# Mutating an antibody Fv against a DUF5666 protein

The target was a DUF5666 domain-containing protein from an Acidobacteriaceae bacterium: MKKFVFGSLMAVSLCSFAAFADQLTGYVSDAHCGSAHSSPSEANSKCIDKCLKGGSDPVLVSNGKVMKFDADSKDKAAALAGKNVTVDGTVDGDVIKVNTIEEAKESK

The starting heavy and light variable domains were: VH: QVQLVQSGAEVKKPGSSVKVSCKASGYTFTDYFINWVRQAPGQGLEWMGEINPLYGSTYYNEKFKAKATITADKSTSTAYMELSSLRSEDTAVYYCARGEMGPPFGLDYWGQGTTVTVSS VL: DIQMTQSPSSLSASVGDRVTITCRASQDVDDFLNWYQQKPGKAPKLLIYYADTLQSGVPSRFSGSGSGTDFTFTISSLQPEDIATYFCQQSDTFPYTFGGGTKVEIK

The two are predicted to dock like this:
Amino acid sequence: MKKFVFGSLMAVSLCSFAAFADQLTGYVSDAHCGSAHSSPSEANSKCIDKCLKGGSDPVLVSNGKVMKFDADSKDKAAALAGKNVTVDGTVDGDVIKVNTIEEAKESK
Amino acid sequence: QVQLVQSGAEVKKPGSSVKVSCKASGYTFTDYFINWVRQAPGQGLEWMGEINPLYGSTYYNEKFKAKATITADKSTSTAYMELSSLRSEDTAVYYCARGEMGPPFGLDYWGQGTTVTVSS
Amino acid sequence: DIQMTQSPSSLSASVGDRVTITCRASQDVDDFLNWYQQKPGKAPKLLIYYADTLQSGVPSRFSGSGSGTDFTFTISSLQPEDIATYFCQQSDTFPYTFGGGTKVEIK
Repeated sequence: MKKFVFGSLMAVSLCSFAAFADQLTGYVSDAHCGSAHSSPSEANSKCIDKCLKGGSDPVLVSNGKVMKFDADSKDKAAALAGKNVTVDGTVDGDVIKVNTIEEAKESK
Repeated sequence: QVQLVQSGAEVKKPGSSVKVSCKASGYTFTDYFINWVRQAPGQGLEWMGEINPLYGSTYYNEKFKAKATITADKSTSTAYMELSSLRSEDTAVYYCARGEMGPPFGLDYWGQGTTVTVSS
Repeated sequence: DIQMTQSPSSLSASVGDRVTITCRASQDVDDFLNWYQQKPGKAPKLLIYYADTLQSGVPSRFSGSGSGTDFTFTISSLQPEDIATYFCQQSDTFPYTFGGGTKVEIK
């Protein structure tokens, strides 16, 4: 990013500020269960934990859609499996690159 | 009533393949896993893998990962298992079974079984 | 893989007898232990899940207990229709694994 940013400064600026709605809220599930789990519960957490231990990737269920995490973001997301979260990051298609992710207090 | 109806018995030669179907009815197909379990003659039960029919996401028992391909068609509420490169030791009854997408993960409804016989 | 050791492999009992089958897991499976009944030529039928909870429509003479690694399945008063092979199965950890089965016969 930083070596040739000047030639694409407008693209970098547009990318950063075009993603002003880049704070996402959702539920951290796994790729096998998908949106079958969309809110915290003991039952949902046990299902997700089993699938993650089995090698399934974490996903975010947000507004009824399942979104993936990029390779660098997976460990951060998995640490919050089974929880509602707020994600600050960038989205490319259905893939999220996490800047920060933290558990959300039961939000409306 | 929840039902899983499997395709009929198959007699196959070594080296061929077979595709077993499992048609679900009486519930929302995409709300439950479909599992596959095999039982060789006179033997116990072996879990082969499961599929989430909504996404097509699969989890395989490593023992069967090179042998079996599990798929689902949510438009027809039908799961499939294809066995490739058949050998005589693949002779077994193959069951599909419905599993909840959460604890207790029990297999609450089973198909009637499909006998696959592999012989020269 | 978690190995499930089921005991005995077969048993013979009289109608009205109490029948006990044990299942031991090679690792802690918490309470994710299910019991199935399989009659000859038929698919297995789920009887008990969560180690001790009866599936809907299952007679109360069937029960289960245990957690962790040691589990027990009991038929309090054996009936003729209970002739079957019984399997335990852990659903805690992939791959799911079954016990070797216990064939129950009437004496």

The site comprised a target loop around His32 and a helical stretch bearing Lys46, Cys47, Lys50 and Cys51. Heavy CDR-H1 and CDR-H2 met the loop, the light chain met the helix, and CDR-H3 reached both. Numbering is sequential along each chain.

All structures and outcomes here were computed, not measured. Each step mutated the incumbent, the best design so far, and was discarded unless it scored higher. Mutations came in groups, so no outcome can be assigned to just one.

## Step 1: heavy S57G, heavy F105H, light F94W

The variant scored below the starting design. No reliable pose emerged, leaving its contacts unknown. Glycine removed the heavy Ser57 hydroxyl beside target His32, while the other mutations altered phenyl rings that had rested on the target helix.

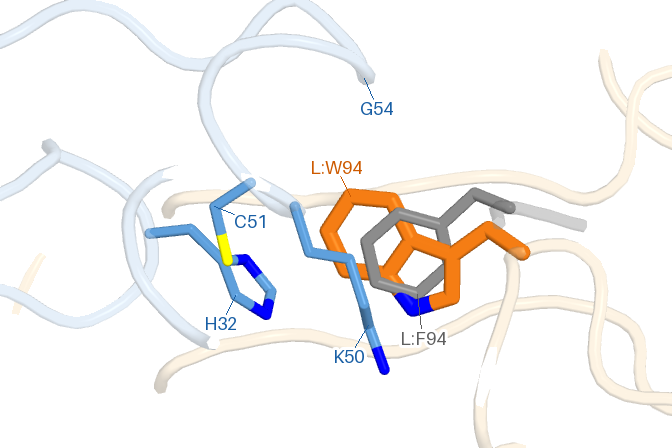
Light F94W near target Lys50 and Cys51, with the old side chain gray, the new one orange and target residues blue. The close-ups each come from a single predicted structure, whose polar contacts are dashed; a bond that most other predictions lack is treated as absent in the text.

## Step 2: heavy I51A, heavy Y55E, light D92N

This set was predicted to stabilize the complex and became the incumbent. Light Asn92 hydrogen-bonded to target Lys46, where aspartate had only grazed Lys50. Heavy Glu55 kept tyrosine's contacts with target Gly34 and Ser35, suggesting that these needed no ring, and heavy position 51 stayed peripheral.

Heavy Phe33 gained contact with target Cys47, and heavy Ser57 bonded to the target His32 backbone. Heavy Leu54 replaced heavy Met101 against target Ala36.

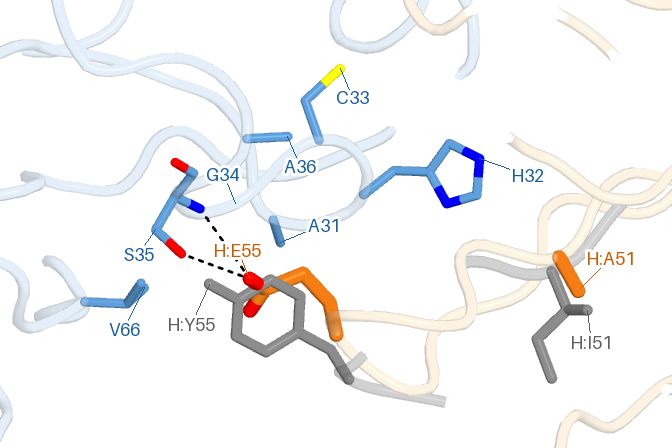
Heavy Y55E and I51A beside target loop residues Ala31 to Ala36.

## Step 3: heavy F33Y, heavy G102L, heavy F105A

A large predicted loss followed, with no dependable placement. Alanine removed the heavy Phe105 ring from target Lys46, Cys47 and Lys50. The other mutations added bulk near target Cys47, where room may have been scarce.

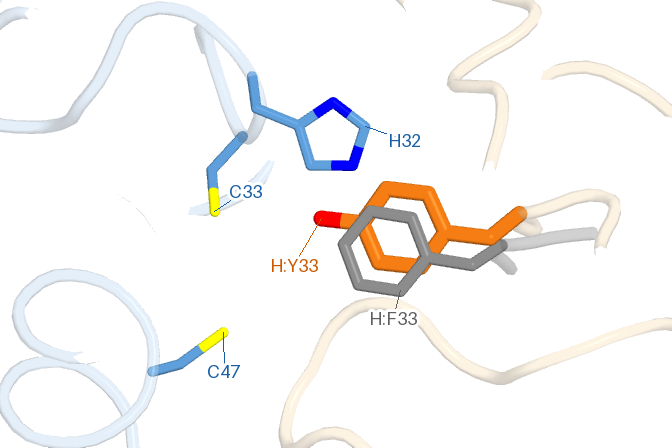
Heavy F33Y with target His32, Cys33 and Cys47.

## Step 4: heavy L54K, heavy E55Y, heavy M101F

The model rated this variant less likely to bind and could not settle its pose. Lysine put a charge where heavy Leu54 had covered the methyl group of target Ala36, plausibly a poor match. Heavy Met101 had bonded to target His37 through its backbone, which phenylalanine could in principle also do.

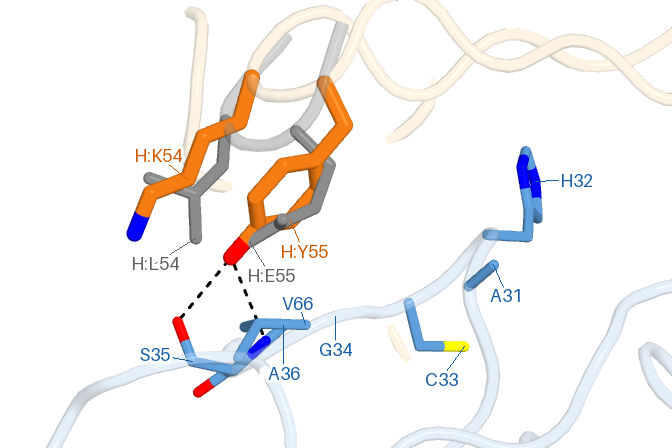
Heavy E55Y and L54K near target Gly34, Ser35 and Ala36.

## Step 5: heavy F33T, heavy E55Y, light F94R

This was expected to be a much weaker binder. Its geometry was uncertain, but threonine offered less surface to target His32 and Cys47 than heavy Phe33 had. Light Arg94 may also have been repelled by target Lys50.

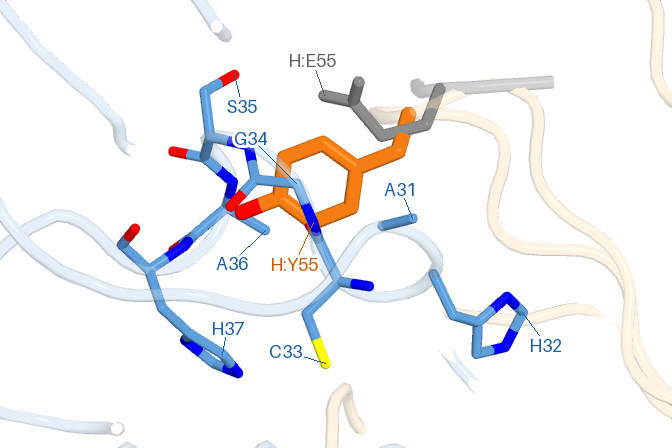
Heavy E55Y overlaid on the incumbent's pose, beside target Gly34 and Ser35.

## Step 6: heavy F33M, heavy E50M, heavy S57G

These mutations were predicted to destabilize the complex severely, and no trustworthy pose remained. All three changed partners of target His32, removing an aromatic ring and the hydrogen-bonding side chains of heavy Glu50 and Ser57.

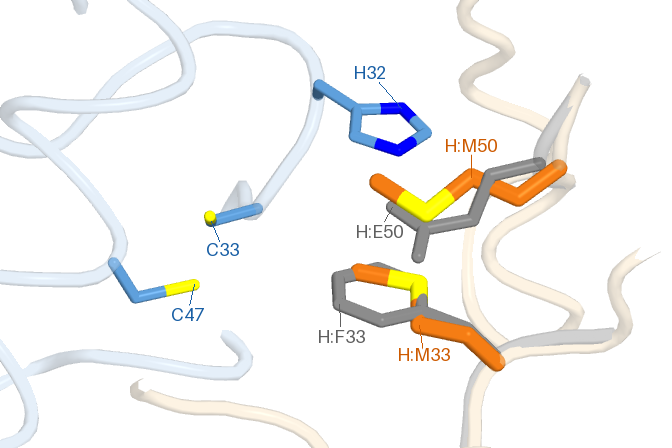
Heavy F33M and E50M overlaid on the incumbent's pose, with target His32 and Cys47.

## Step 7: heavy F33Y, heavy E50D, heavy G102Y

The design scored below the incumbent, with its placement unresolved. Heavy Asp50 kept the charge but may have been too short to reach target His32. The two tyrosines could have crowded target Cys47.

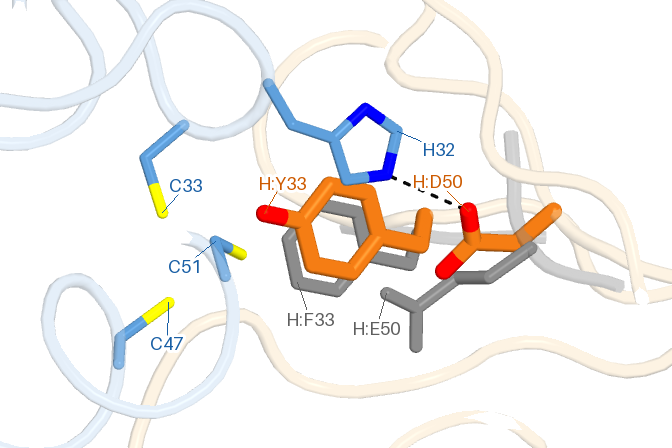
Heavy F33Y and E50D around target His32 and Cys47.

## Step 8: heavy F33L, heavy Y59F, heavy F105E

Binding became far less likely, by the model, which found no convincing pose. Both phenyl rings against target Cys47 were gone, one replaced by a charge. Heavy position 59 also lost the hydroxyl that could bond to the target Gly54 backbone.

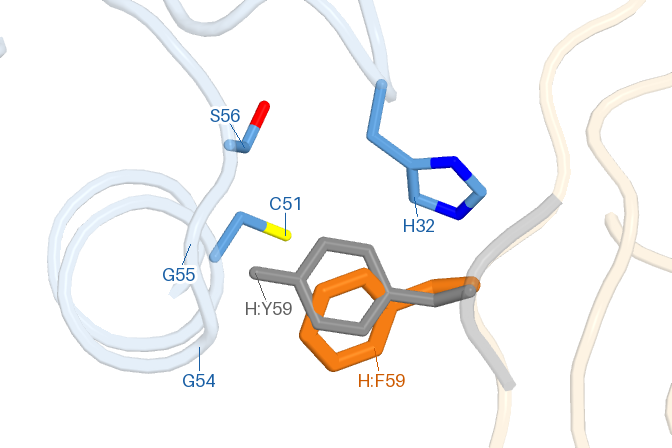
Heavy Y59F near target His32 and Gly54.

## Step 9: heavy Y59T, light Q55E, light F94Y

A predicted gain made this the incumbent. Heavy Thr59 still touched target His32 but gave up tyrosine's contacts with Gly54, which were apparently dispensable. Light Tyr94 lay against target Lys50 and Cys51 as phenylalanine had, and light position 55 made no lasting contact before or after. These contacts did not explain the gain.

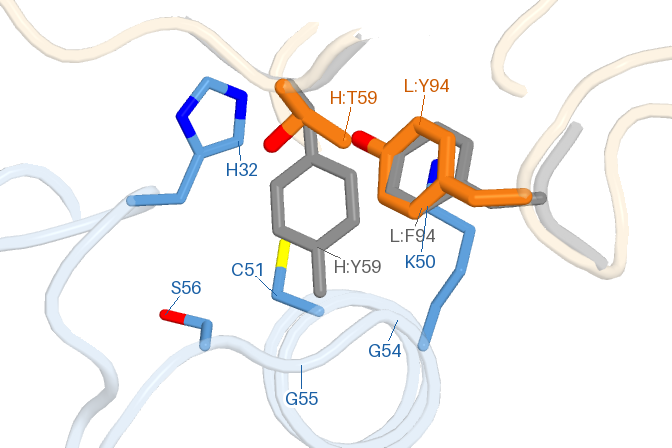
Heavy Y59T and light F94Y with target His32, Lys50, Cys51 and Gly54.

## Step 10: heavy G102A, light T93L, light Y94N

The variant scored far below the incumbent and could not be placed reliably. Asparagine removed the light Tyr94 ring from target Lys50 and Cys51. The other mutations enlarged residues that had only brushed the target helix.

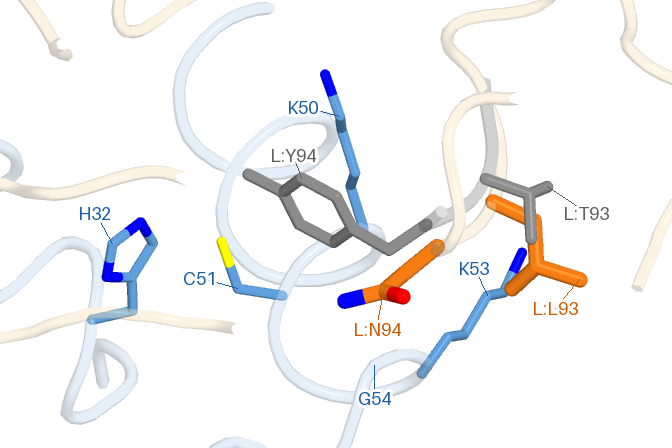
Light Y94N and T93L near target Lys50 and Cys51.

## Step 11: heavy M101F, light F32Y, light N92D

Expected to be a stronger binder, this design took over as incumbent. Light Asp92 turned the hydrogen bond with target Lys46 into a salt bridge, while light Tyr32 kept a ring against that lysine. Heavy Phe101 retained the backbone bond to target His37 and added contact with Ala36. Charge pairing and the extra nonpolar contact may both have helped.

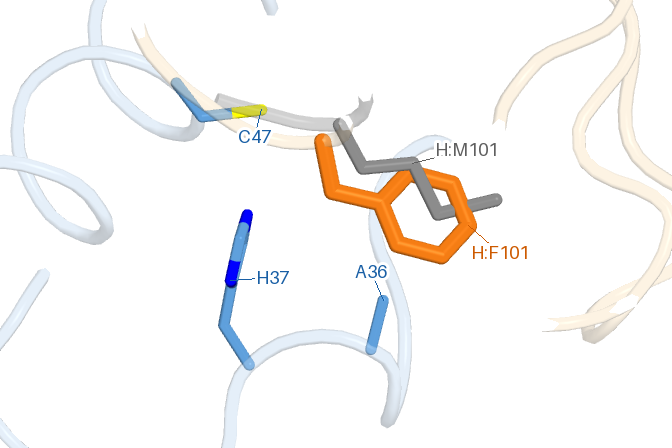
Heavy M101F with target Ala36, His37 and Cys47.

## Step 12: heavy L54E, heavy T59Y, heavy F101M

The result was a predicted loss. Heavy Glu54 abandoned leucine's contact with target Ala36, and heavy Phe33 lost target Cys47. Heavy Met101 matched phenylalanine's contacts. Heavy Tyr59 added contact with target Cys51 and backbone bonds to Gly54 and Gly55, but this wider reach evidently did not compensate.

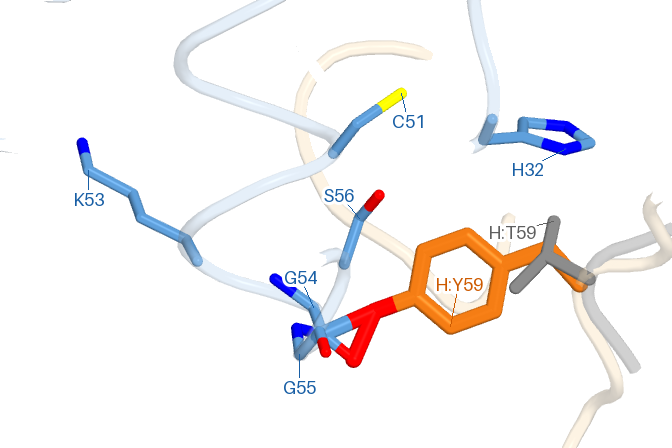
Heavy T59Y near target His32, Cys51, Gly54 and Gly55.

## Step 13: heavy E55Y, heavy F101G, light Y94F

The model judged this variant much less likely to bind and left its pose undefined. Heavy Gly101 had no side chain to offer target Ala36 and may have loosened CDR-H3. The other two mutations restored starting residues that had previously made the same contacts as the incumbent's.

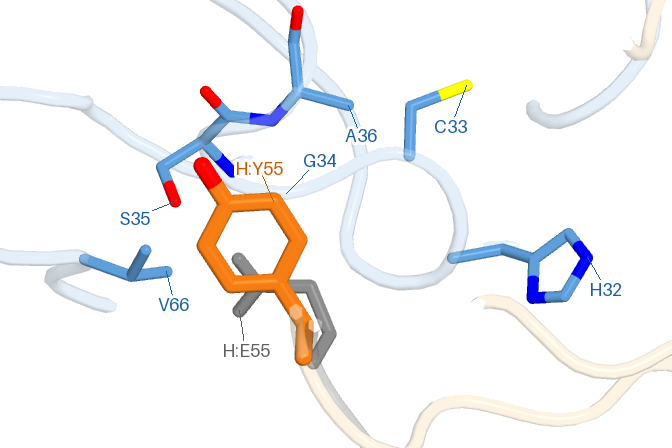
Heavy E55Y overlaid on the incumbent's pose, near target Gly34, Ser35 and Ala36.

## Step 14: heavy F33S, heavy E55R, heavy F105L, light Y94D

Strong destabilization was predicted, without a credible pose. Three rings that had covered target His32 and the helix disappeared together, probably costing much buried surface. Heavy Arg55 also reversed the charge beside target Ser35.

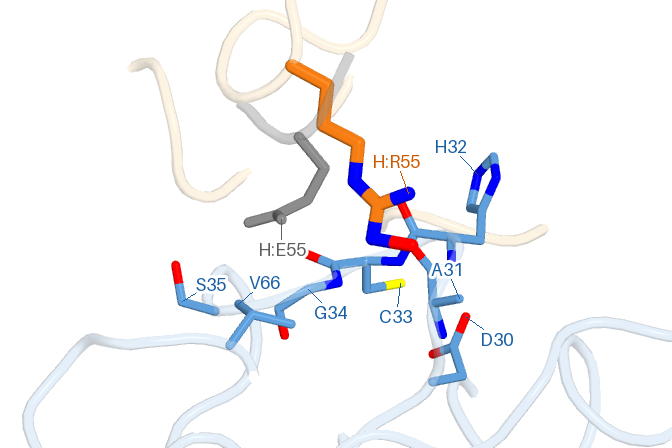
Heavy E55R beside target residues Asp30 to Ser35.

## Step 15: heavy L54K, heavy E55Y, light Y32F, light Y94K

This combination scored far below the incumbent, and its contacts could not be established. Lysines replaced heavy Leu54 at target Ala36 and light Tyr94 at target Lys50, plausibly trading nonpolar contact for unfavorable charge. The other two mutations were reversions to the start.

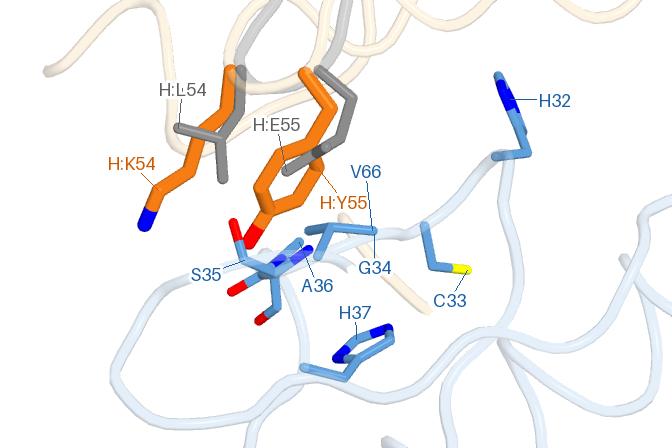
Heavy E55Y and L54K overlaid on the incumbent's pose, near target Gly34 to Ala36.

## Step 16: heavy L54S, heavy E55L, heavy S57T, light D92S

The prediction was for a far weaker binder. Heavy Ser54 lost target Ala36, heavy Leu55 could not hydrogen-bond to target Ser35 as glutamate had, and light Ser92 gave up the salt bridge to target Lys46. Heavy Phe33 and Phe105 lost target Cys47 and Lys46, respectively. Heavy Thr57 preserved serine's bonds to target His32 and heavy Thr59 added one, apparently too little to offset the losses.

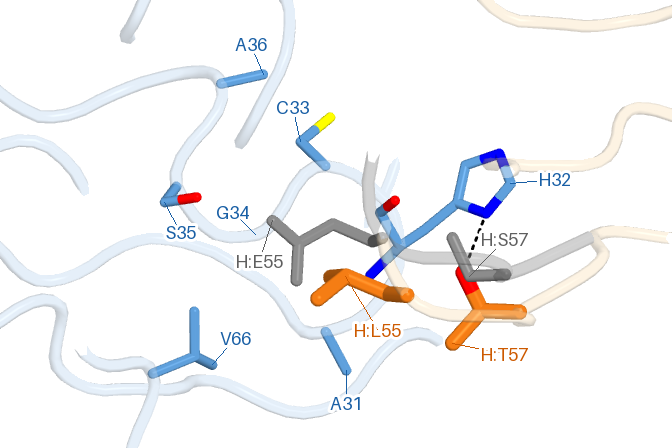
Heavy E55L and S57T with target His32, Gly34 and Ser35.

## Step 17: heavy E55N, heavy F101M, light D92N, light Y96D

This variant scored above the incumbent and replaced it. Light Asp96 formed a salt bridge with target Lys50 in place of tyrosine's hydrogen bond and packing, and the light Ser91 backbone also bonded to that lysine. Heavy Asn55 left target Gly34 and Ser35 to bond with the Ala31 and His32 backbone, while heavy Ser57 traded its bond to that backbone for packing against His32.

Heavy Met101 lost target Ala36, and light Asn92 returned to a hydrogen bond with target Lys46. The new polar pairings may have outweighed these concessions.

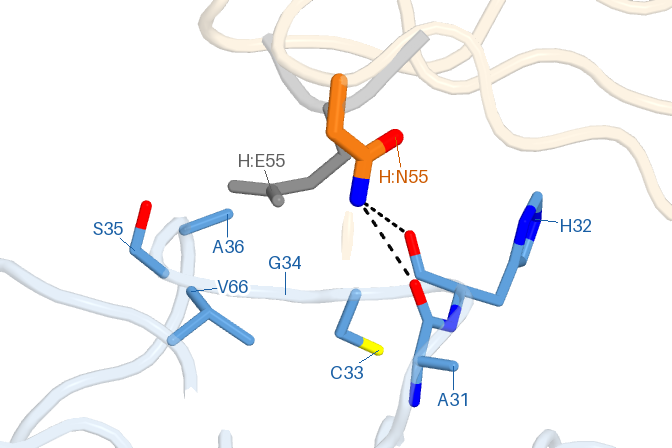
Heavy E55N beside target Ala31, His32, Gly34 and Ser35.

## Step 18: heavy N52R, heavy F105H, light Y94G

A steep predicted loss came with no reliable pose. Arginine was probably too long to reproduce the bonds from heavy Asn52 to the target His32 and Cys33 backbone. The target helix also lost the light Tyr94 ring and faced a more polar one at heavy position 105.

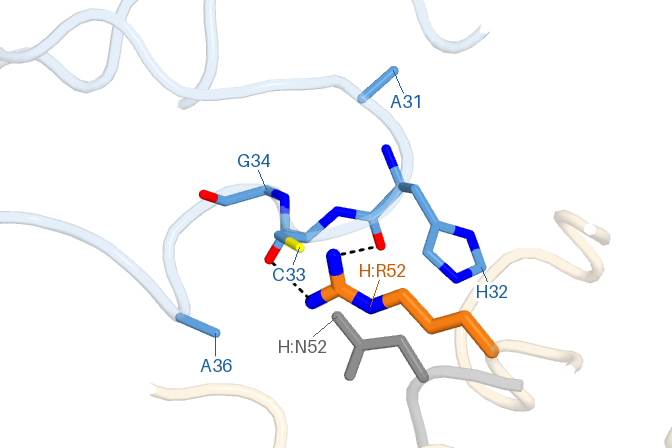
Heavy N52R near target His32 and Cys33.

## The resulting design

The step 17 design was best overall, scoring far above the start with a confidently modelled interface: VH: QVQLVQSGAEVKKPGSSVKVSCKASGYTFTDYFINWVRQAPGQGLEWMGEANPLNGSTTYNEKFKAKATITADKSTSTAYMELSSLRSEDTAVYYCARGEMGPPFGLDYWGQGTTVTVSS VL: DIQMTQSPSSLSASVGDRVTITCRASQDVDDYLNWYQQKPGKAPKLLIYYADTLESGVPSRFSGSGSGTDFTFTISSLQPEDIATYFCQQSNTYPDTFGGGTKVEIK

It carried heavy I51A, Y55N and Y59T, and light F32Y, Q55E, D92N, F94Y and Y96D.

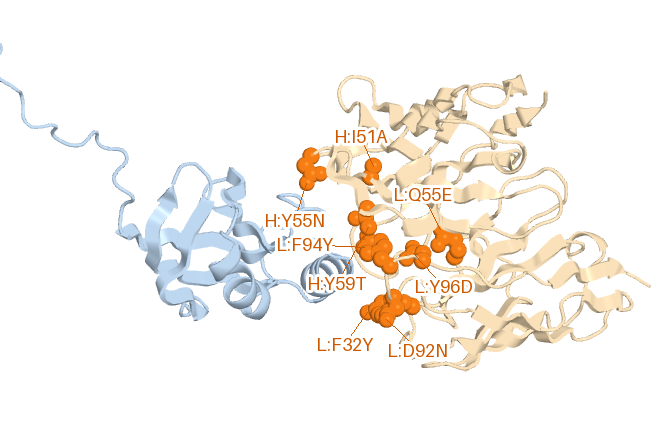
The final complex, with target pale blue, binder pale orange and side chains differing from the start as orange spheres.

## What this target wants

At the target loop, the predictions favored surrounding His32 with heavy Phe33 and the polar heavy Glu50, Ser57 and Thr59. Short amides at heavy 52 and 55 suited the loop's backbone, and nonpolar heavy Leu54 suited target Ala36. Heavy 101 bonded to target His37 through its backbone, with either methionine or phenylalanine.

At the helix, they favored heavy Pro103 and rings at heavy 105, light 32 and light 94 against the cysteines and lysine stems. The lysine tips took polar partners: asparagine or aspartate at light 92 for target Lys46, and aspartate at light 96 for target Lys50.

The predictions argued against replacing heavy Phe33, Leu54 or Phe105, enlarging heavy Gly102, stripping the polar partners from target His32, or making light 94 small or charged. Each of these was tested only alongside other mutations, so the advice rests on recurring patterns.